A site built from exposed strands, a short helix and a tryptophan-bearing tail poses a mixed chemical problem: a binder must cover hydrophobic side chains without leaving nearby polar groups buried and unpaired. Here the site belongs to a Mycobacterium NfeD-like C-terminal domain-containing protein, and the binder is a nanobody. Every structure and every effect on binding comes from computation, with nothing measured by experiment.

Target sequence: MSDALAIGCVGKLVVATRGDRGPGEVLVTVRGSKETFLAWSDDPLPKGSMVLVVETRGGRTVVVEPWNE

Starting nanobody: DVQLVESGGGLVQPGGSLRLSCAASGFTLNDYPNGWFRQAPGKEREFIGAIKRGSSTTYYAVSEKGRFTISRDNSKNTLYLQMNSLRPEDTAVYYCAAIDDLYAGSFFRDADYWGQGTLVTVSS

Computed backbone of the complex, before any changes:
Amino acid sequence: MSDALAIGCVGKLVVATRGDRGPGEVLVTVRGSKETFLAWSDDPLPKGSMVLVVETRGGRTVVVEPWNE
Amino acid sequence: DVQLVESGGGLVQPGGSLRLSCAASGFTLNDYPNGWFRQAPGKEREFIGAIKRGSSTTYYAVSEKGRFTISRDNSKNTLYLQMNSLRPEDTAVYYCAAIDDLYAGSFFRDADYWGQGTLVTVSS
């Protein structure tokens, strides 16, 4: 599946991110199927954070930004 | 009746700028997240960026950062896309979209409301 289809999806972190020290994991729904990606973000984000996928890096790895209010 | 109507598309030279508008009627844009997509011939619809409901916070696909700016004028119930430094590969039909609410599993790609699109052609 093309990881590019995840760009523009809102997902929820199931594993926290640690900024540049390490990725977390984000659960998104892509075309009706739940998918988990490795997720990087600029700042650490806790488990449970709502995030928007803004980039793919291949290897089921995405970049996310916080989407919570 | 709920409607989104894009305008401002046209023919522009490479390096040029263009501002697209998306006028909403039948609902208040500020109550929903809104976004811009584009679709070039033979390609999948591509996410450009989004703006949060109730705020001026914007998000962009990394490939579009620095050239495109999204804004919303709540007094006119209108979403804008400012495009600068246009290239031939930016040629596409541009769509605005709004989605009902956000929780895990929400997609701008599967948004509840879409406009009809406005064509942007970048050619010398």

Numbering is sequential along each chain and follows no antibody scheme. At the start, binder Pro33, Ala50, Lys52, Tyr59, Leu102 and Phe108 surround target Trp67, while framework Glu44 forms a salt bridge with target Arg31. Each candidate carries one or more nanobody substitutions and is built from, and compared with, the incumbent, the best design so far.

The first candidate is Ala50→Ser + Phe107→Ile. Ala50 in CDR2 rests against target Trp67, and Phe107 in CDR3 grazes target Gly8 and Cys9. Predicted affinity decreases, so the starting design stays. Neither new residue can be placed reliably, and the loss cannot be assigned to either alone.

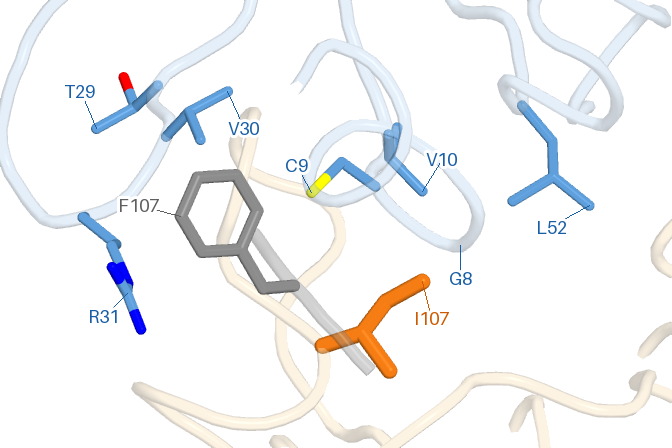
Phe107→Ile near target Gly8, Cys9 and Val10, with the old side chain gray, the new one orange and target residues blue. Dashes in these pictures mark polar contacts in a single prediction; the discussion ignores those that don't recur across predictions.

Ser106→Gly removes a CDR3 side chain in marginal contact with target Cys9 and Val10. Predicted affinity is essentially unchanged, and serine stays. Glycine skims the same residues plus target Gly8, suggesting that the hydroxyl contributes little here.

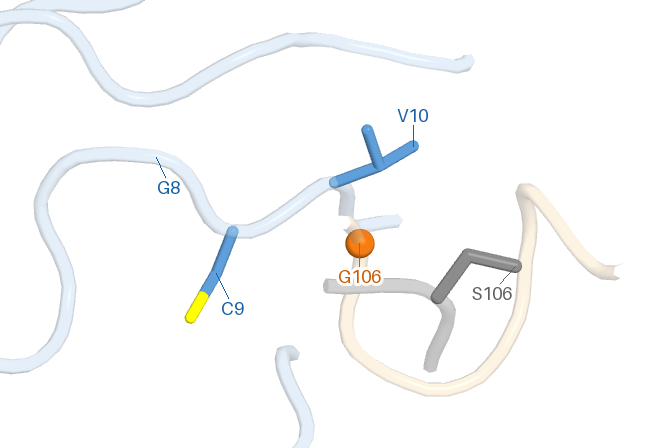
Ser106→Gly beside target Gly8, Cys9 and Val10.

Tyr103→Gly deletes a CDR3 ring that only brushes target Met50. The substitution is expected to leave affinity about the same and is not kept. Contact with that methionine remains faint, so the ring probably buries little target surface in this pose.

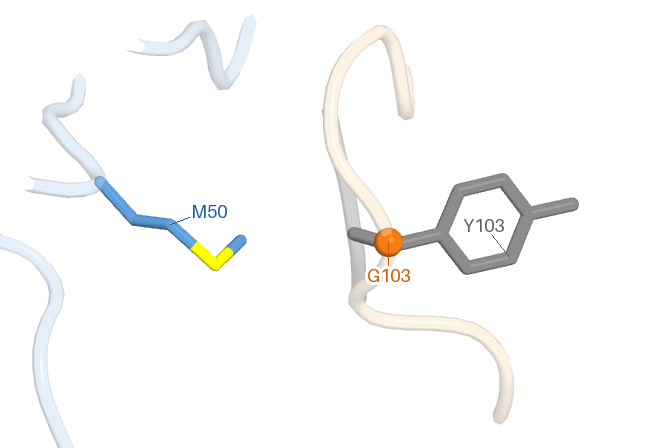
Tyr103→Gly with target Met50.

In CDR2, Ile51→Met alters a residue at the fringe of target Trp67. Modelled binding hardly moves, and the incumbent stands. The methionine's placement is uncertain, leaving no structural explanation.

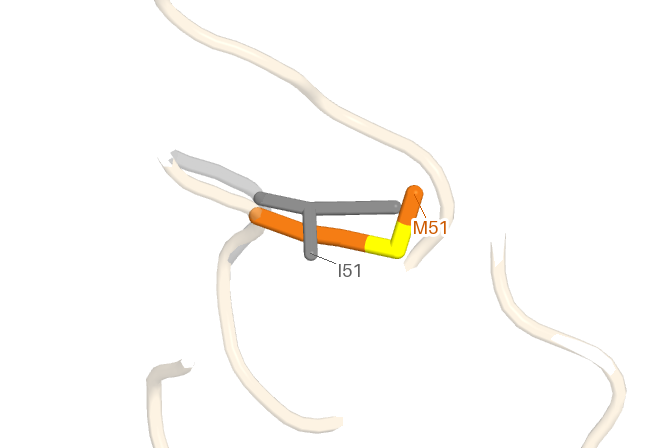
Ile51→Met, with no target residue close enough to draw.

Leu102→Met puts a more flexible chain where CDR3 leans on target Trp67. Predicted affinity holds level, and leucine remains. Methionine keeps that contact and also reaches target Val10, a gain perhaps offset by the cost of ordering its side chain.

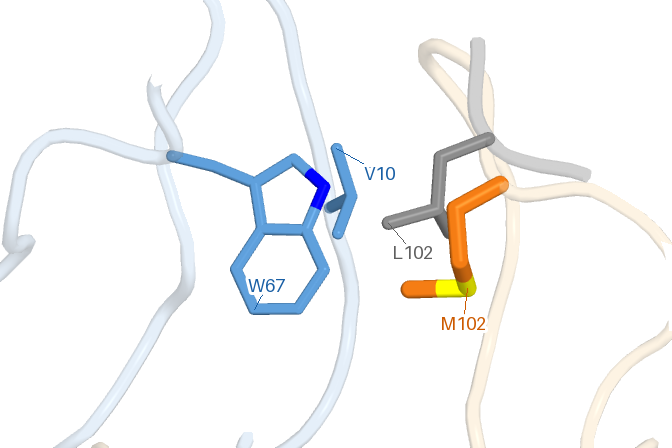
Leu102→Met with target Val10 and Trp67.

Ala104→Leu enlarges a CDR3 residue lying against target Lys12. No appreciable change in affinity is predicted, so alanine stays. Leucine meets only the same lysine, and its extra carbons apparently find nothing useful to cover.

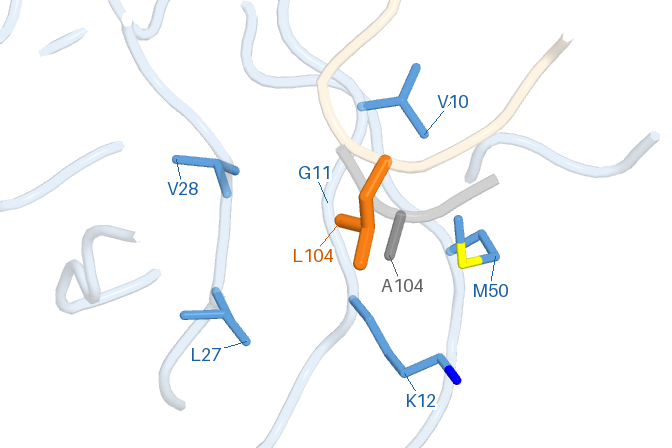
Ala104→Leu near target Gly11, Lys12 and Met50.

Arg109→Phe replaces a CDR3 residue that hydrogen-bonds to the backbone of target Leu5 and Ile7. Computed binding is comparable, and arginine is retained. Phenylalanine has no dependable modelled position, so the contacts cannot explain this tolerance.

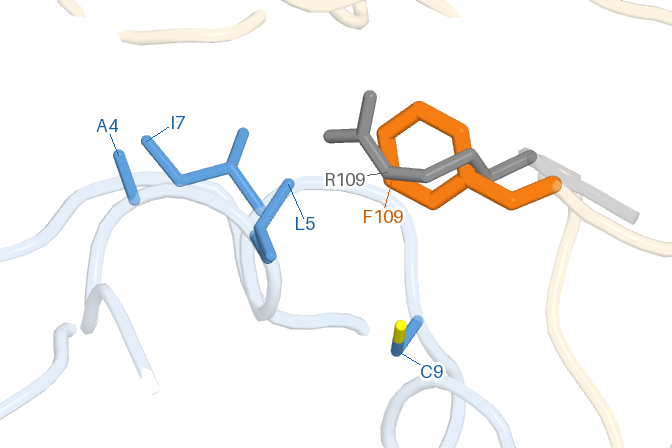
Arg109→Phe beside target Ala4, Leu5 and Ile7.

Ser106→Trp brings a large ring to the serine's glancing contact with target Cys9 and Val10. The candidate is predicted to bind about as well as the incumbent and is set aside. Where the indole would settle is unresolved.

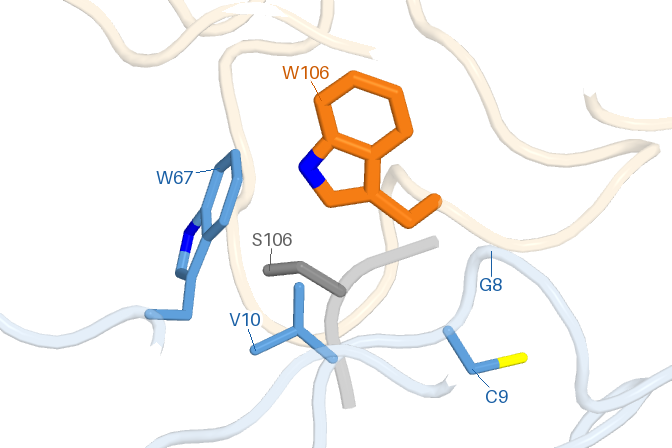
Ser106→Trp laid onto the earlier design's pose, with target Gly8, Cys9, Val10 and Trp67.

Phe107→Ser exchanges the ring that skims target Gly8 and Cys9 for a small hydroxyl side chain. Predicted affinity increases sharply, and this becomes the incumbent. Serine hydrogen-bonds to the backbone of target Gly8 and sits against Cys9. Binder Ala104 also gains contact with target Gly11, and binder Arg109 bonds to the backbone of target Ala4. A small polar residue probably lets CDR3 settle closer to the strand, with a bond that neither phenylalanine nor isoleucine can offer through its side chain.

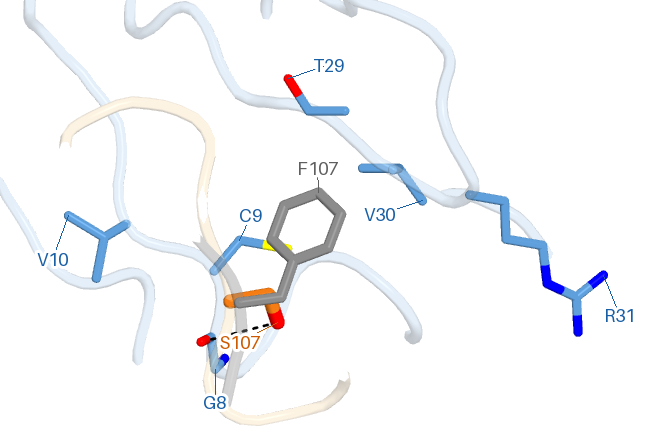
Phe107→Ser beside target Gly8, Cys9 and Val10.

Leu102→Val shortens a side chain that now touches both target Val10 and Trp67. This is expected to enhance affinity and is carried forward. Valine keeps both partners, so the contacts alone do not explain the gain; its compact, branched shape may suit the space better.

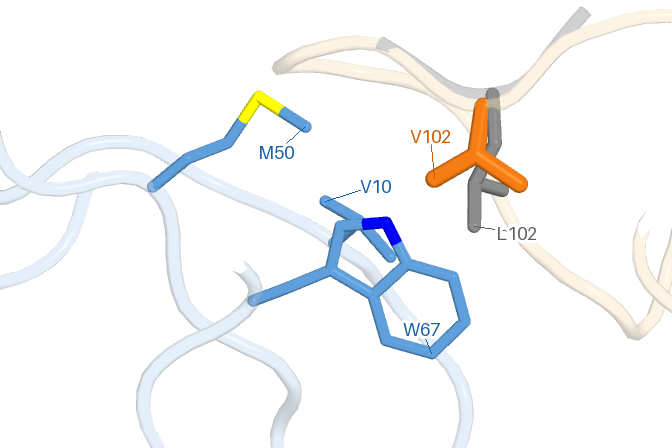
Leu102→Val among target Val10, Met50 and Trp67.

Val102→Ala trims the same contact with target Val10 and Trp67 to a methyl group. Predicted affinity decreases steeply, and valine stays. Alanine has no persistent partner, binder Lys52 loses its bond to the backbone of target Asn68, and binder Lys65 loses a salt bridge with target Glu65. The position seems to need enough hydrophobic volume to support the surrounding interface.

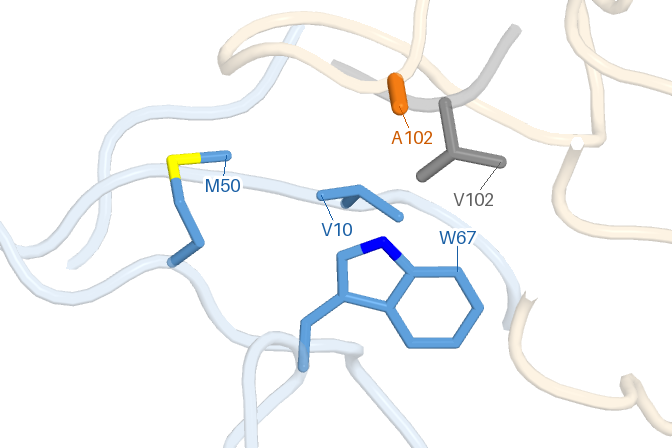
Val102→Ala among target Val10, Met50 and Trp67.

Gly105→Ile adds a branched side chain where CDR3 forms a backbone-to-backbone hydrogen bond with target Val10. It is predicted to impair binding severely and is dropped. Isoleucine touches target Lys12, but the backbone bond disappears, along with binder Val102's packing and binder Lys65's salt bridge. Bulk here likely forces the loop away from the strand.

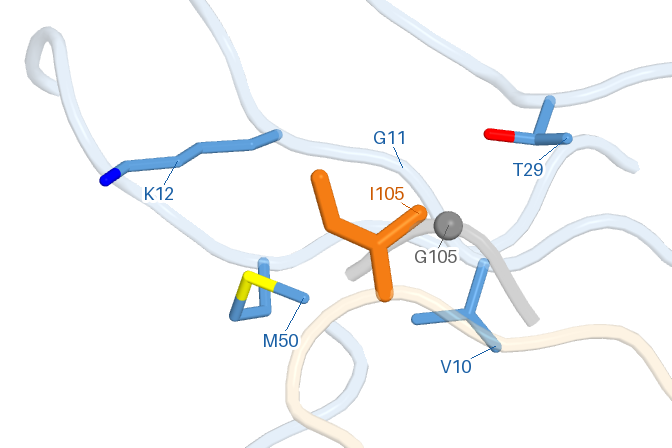
Gly105→Ile near target Val10, Gly11 and Lys12.

Ala104→Val expands a residue now resting on target Gly11 and Lys12. Expected affinity is much the same, and the incumbent holds. Valine adds contact with target Met50, yet, as with leucine, extra bulk seems to bring no net benefit.

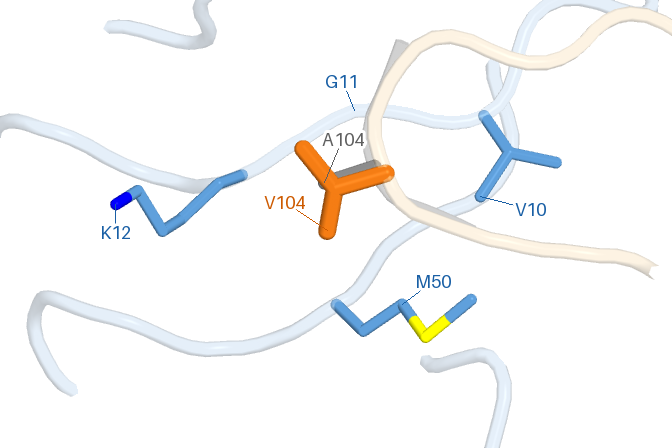
Ala104→Val with target Gly11, Lys12 and Met50.

In CDR1, Pro33→His changes one of the residues bordering target Trp67. The substitution is predicted to improve binding and joins the incumbent. Histidine still contacts the tryptophan, while binder Phe108 gains contact with target Val10. The flat imidazole may fit the indole better and shift the neighboring packing.

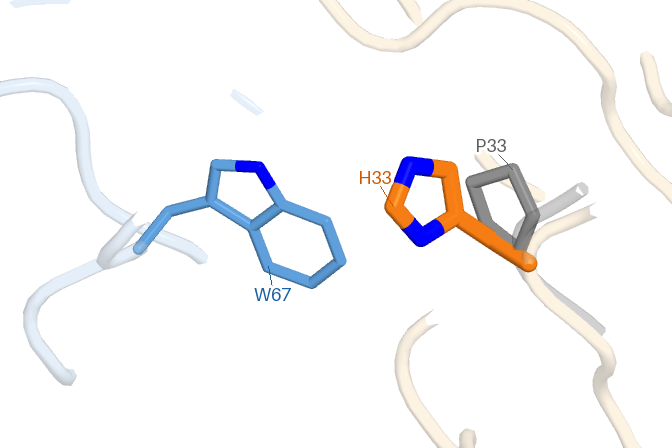
Pro33→His beside target Trp67.

Val102→Leu + Arg109→Trp alters both the valine against target Val10 and Trp67 and the arginine that touches target Leu5 and bonds to the Leu5 and Ile7 backbone. Predicted affinity is about even, and neither substitution is kept. Both new residues preserve those contacts, although binder Ser107 loses its bond to target Gly8, and binder Glu44 and Phe108 lose contact with target Leu5 and Val10, respectively. Since valine earlier outranked leucine, tryptophan might be compensating, but the pair cannot establish that.

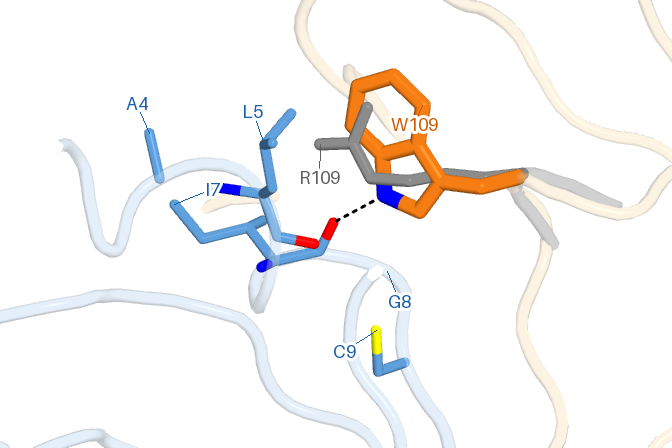
Arg109→Trp near target Leu5, Ile7 and Gly8.

Asp101→Lys + Ser106→Gly reverses the charge of a CDR3 residue with no lasting target contact and trims a serine whose backbone now pairs with target Val10. Predicted affinity increases, and both are carried forward. Glycine keeps the backbone bond, and lysine lies against target Glu69. Binder His33 now touches and hydrogen-bonds to that glutamate, and binder Lys52 adds a bond to target Asn68. In exchange, binder Phe47 and Val102 stop packing against target Leu52 and Trp67, respectively, and binder Lys65 loses its salt bridge. Positive charge plausibly suits the acidic tail. Glycine alone was neutral, but in an earlier background, so the credit remains shared.

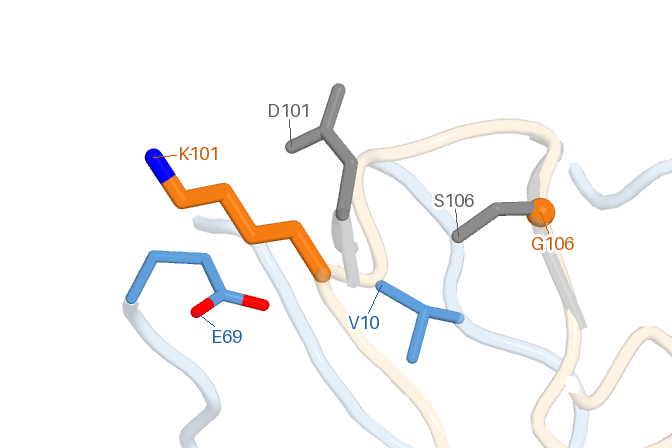
Asp101→Lys + Ser106→Gly with target Val10 and Glu69.

Lys52→Gln neutralizes a CDR2 residue that lies along target Trp67 and bonds to both the backbone and side chain of target Asn68. This is expected to reduce affinity greatly, so lysine stays. Of those contacts, glutamine keeps only the backbone bond. Binder Lys101 and Tyr103 leave target Glu69, and binder Ala104 leaves target Gly11, while binder Tyr59 and Val102 gain contacts. Lysine's reach and charge probably help hold the target's tail in place.

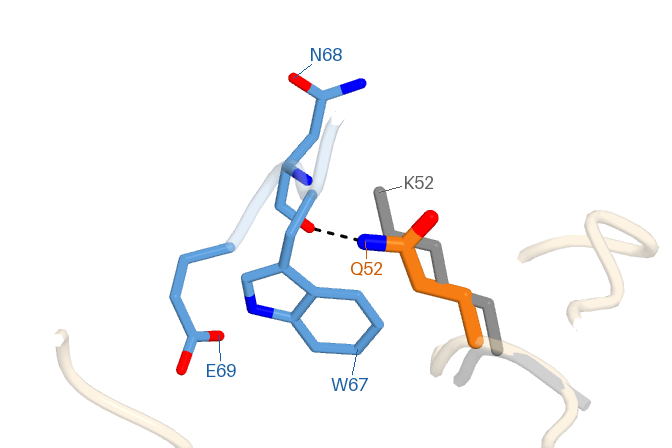
Lys52→Gln beside target Trp67, Asn68 and Glu69.

Phe108→Tyr adds a hydroxyl to a CDR3 residue that nestles against target Leu52 and Trp67 and pairs its backbone with target Gly8. Predicted affinity decreases markedly, and phenylalanine is retained. Tyrosine keeps the glycine and leucine contacts but hydrogen-bonds to the tryptophan instead of packing against it. Although binder Lys52, Val102 and Gly105 gain contacts, binder His33 loses its hold on target Trp67 and Glu69. Accommodating the hydroxyl appears to disrupt the cluster around the indole.

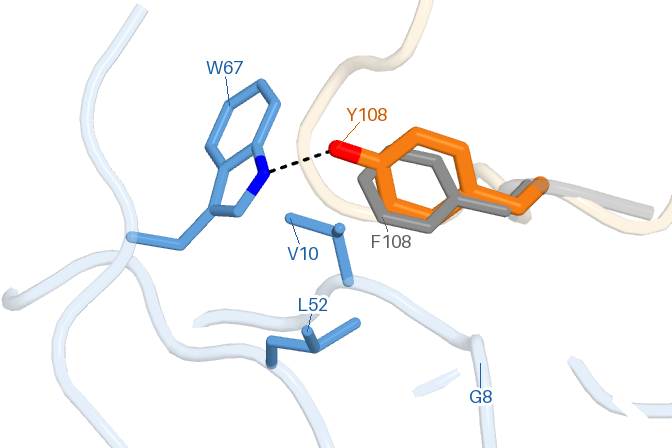
Phe108→Tyr among target Gly8, Val10, Leu52 and Trp67.

The best design overall carries Pro33→His + Asp101→Lys + Leu102→Val + Ser106→Gly + Phe107→Ser. It is predicted to bind far better than the start, and its interface is modelled with confidence.

Final nanobody: DVQLVESGGGLVQPGGSLRLSCAASGFTLNDYHNGWFRQAPGKEREFIGAIKRGSSTTYYAVSEKGRFTISRDNSKNTLYLQMNSLRPEDTAVYYCAAIDKVYAGGSFRDADYWGQGTLVTVSS

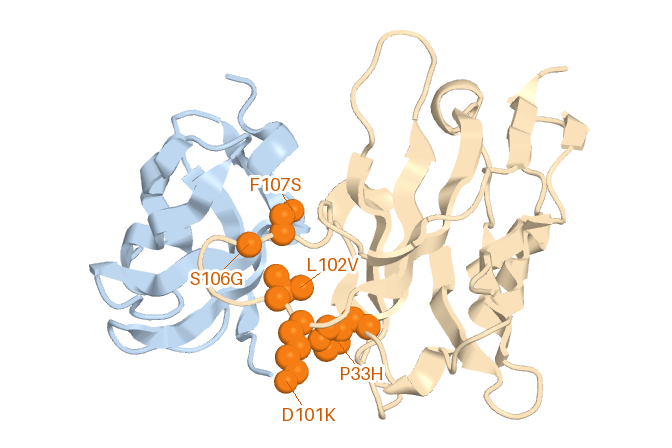
The whole final complex, with the target pale blue, the binder pale orange and side chains that differ from the start as orange spheres.

The predictions favor a CDR3 that runs close along the target strand from Gly8 to Lys12, with binder positions 105, 106 and 108 supplying backbone hydrogen bonds. That fit is best served by glycine at 105, a small hydroxyl side chain at 107 and a compact hydrophobe such as valine at 102. Around target Trp67, Asn68 and Glu69, they favor a binder with a nonpolar ring at 108, histidine at 33 and a long, positive side chain at 52, plus lysine at 101, tested only alongside glycine at 106. Binder Glu44, Phe47, Tyr59 and Val62 extend the interface but are never varied.

Binder positions 104 and 109 make contacts yet tolerate the replacements tried, and positions 51 and 103 appear permissive in the starting design. The changes to avoid, according to the predictions, are bulk at 105 or 107, shrinking 102 to alanine, a shorter neutral residue at 52 and a hydroxyl on the ring at 108.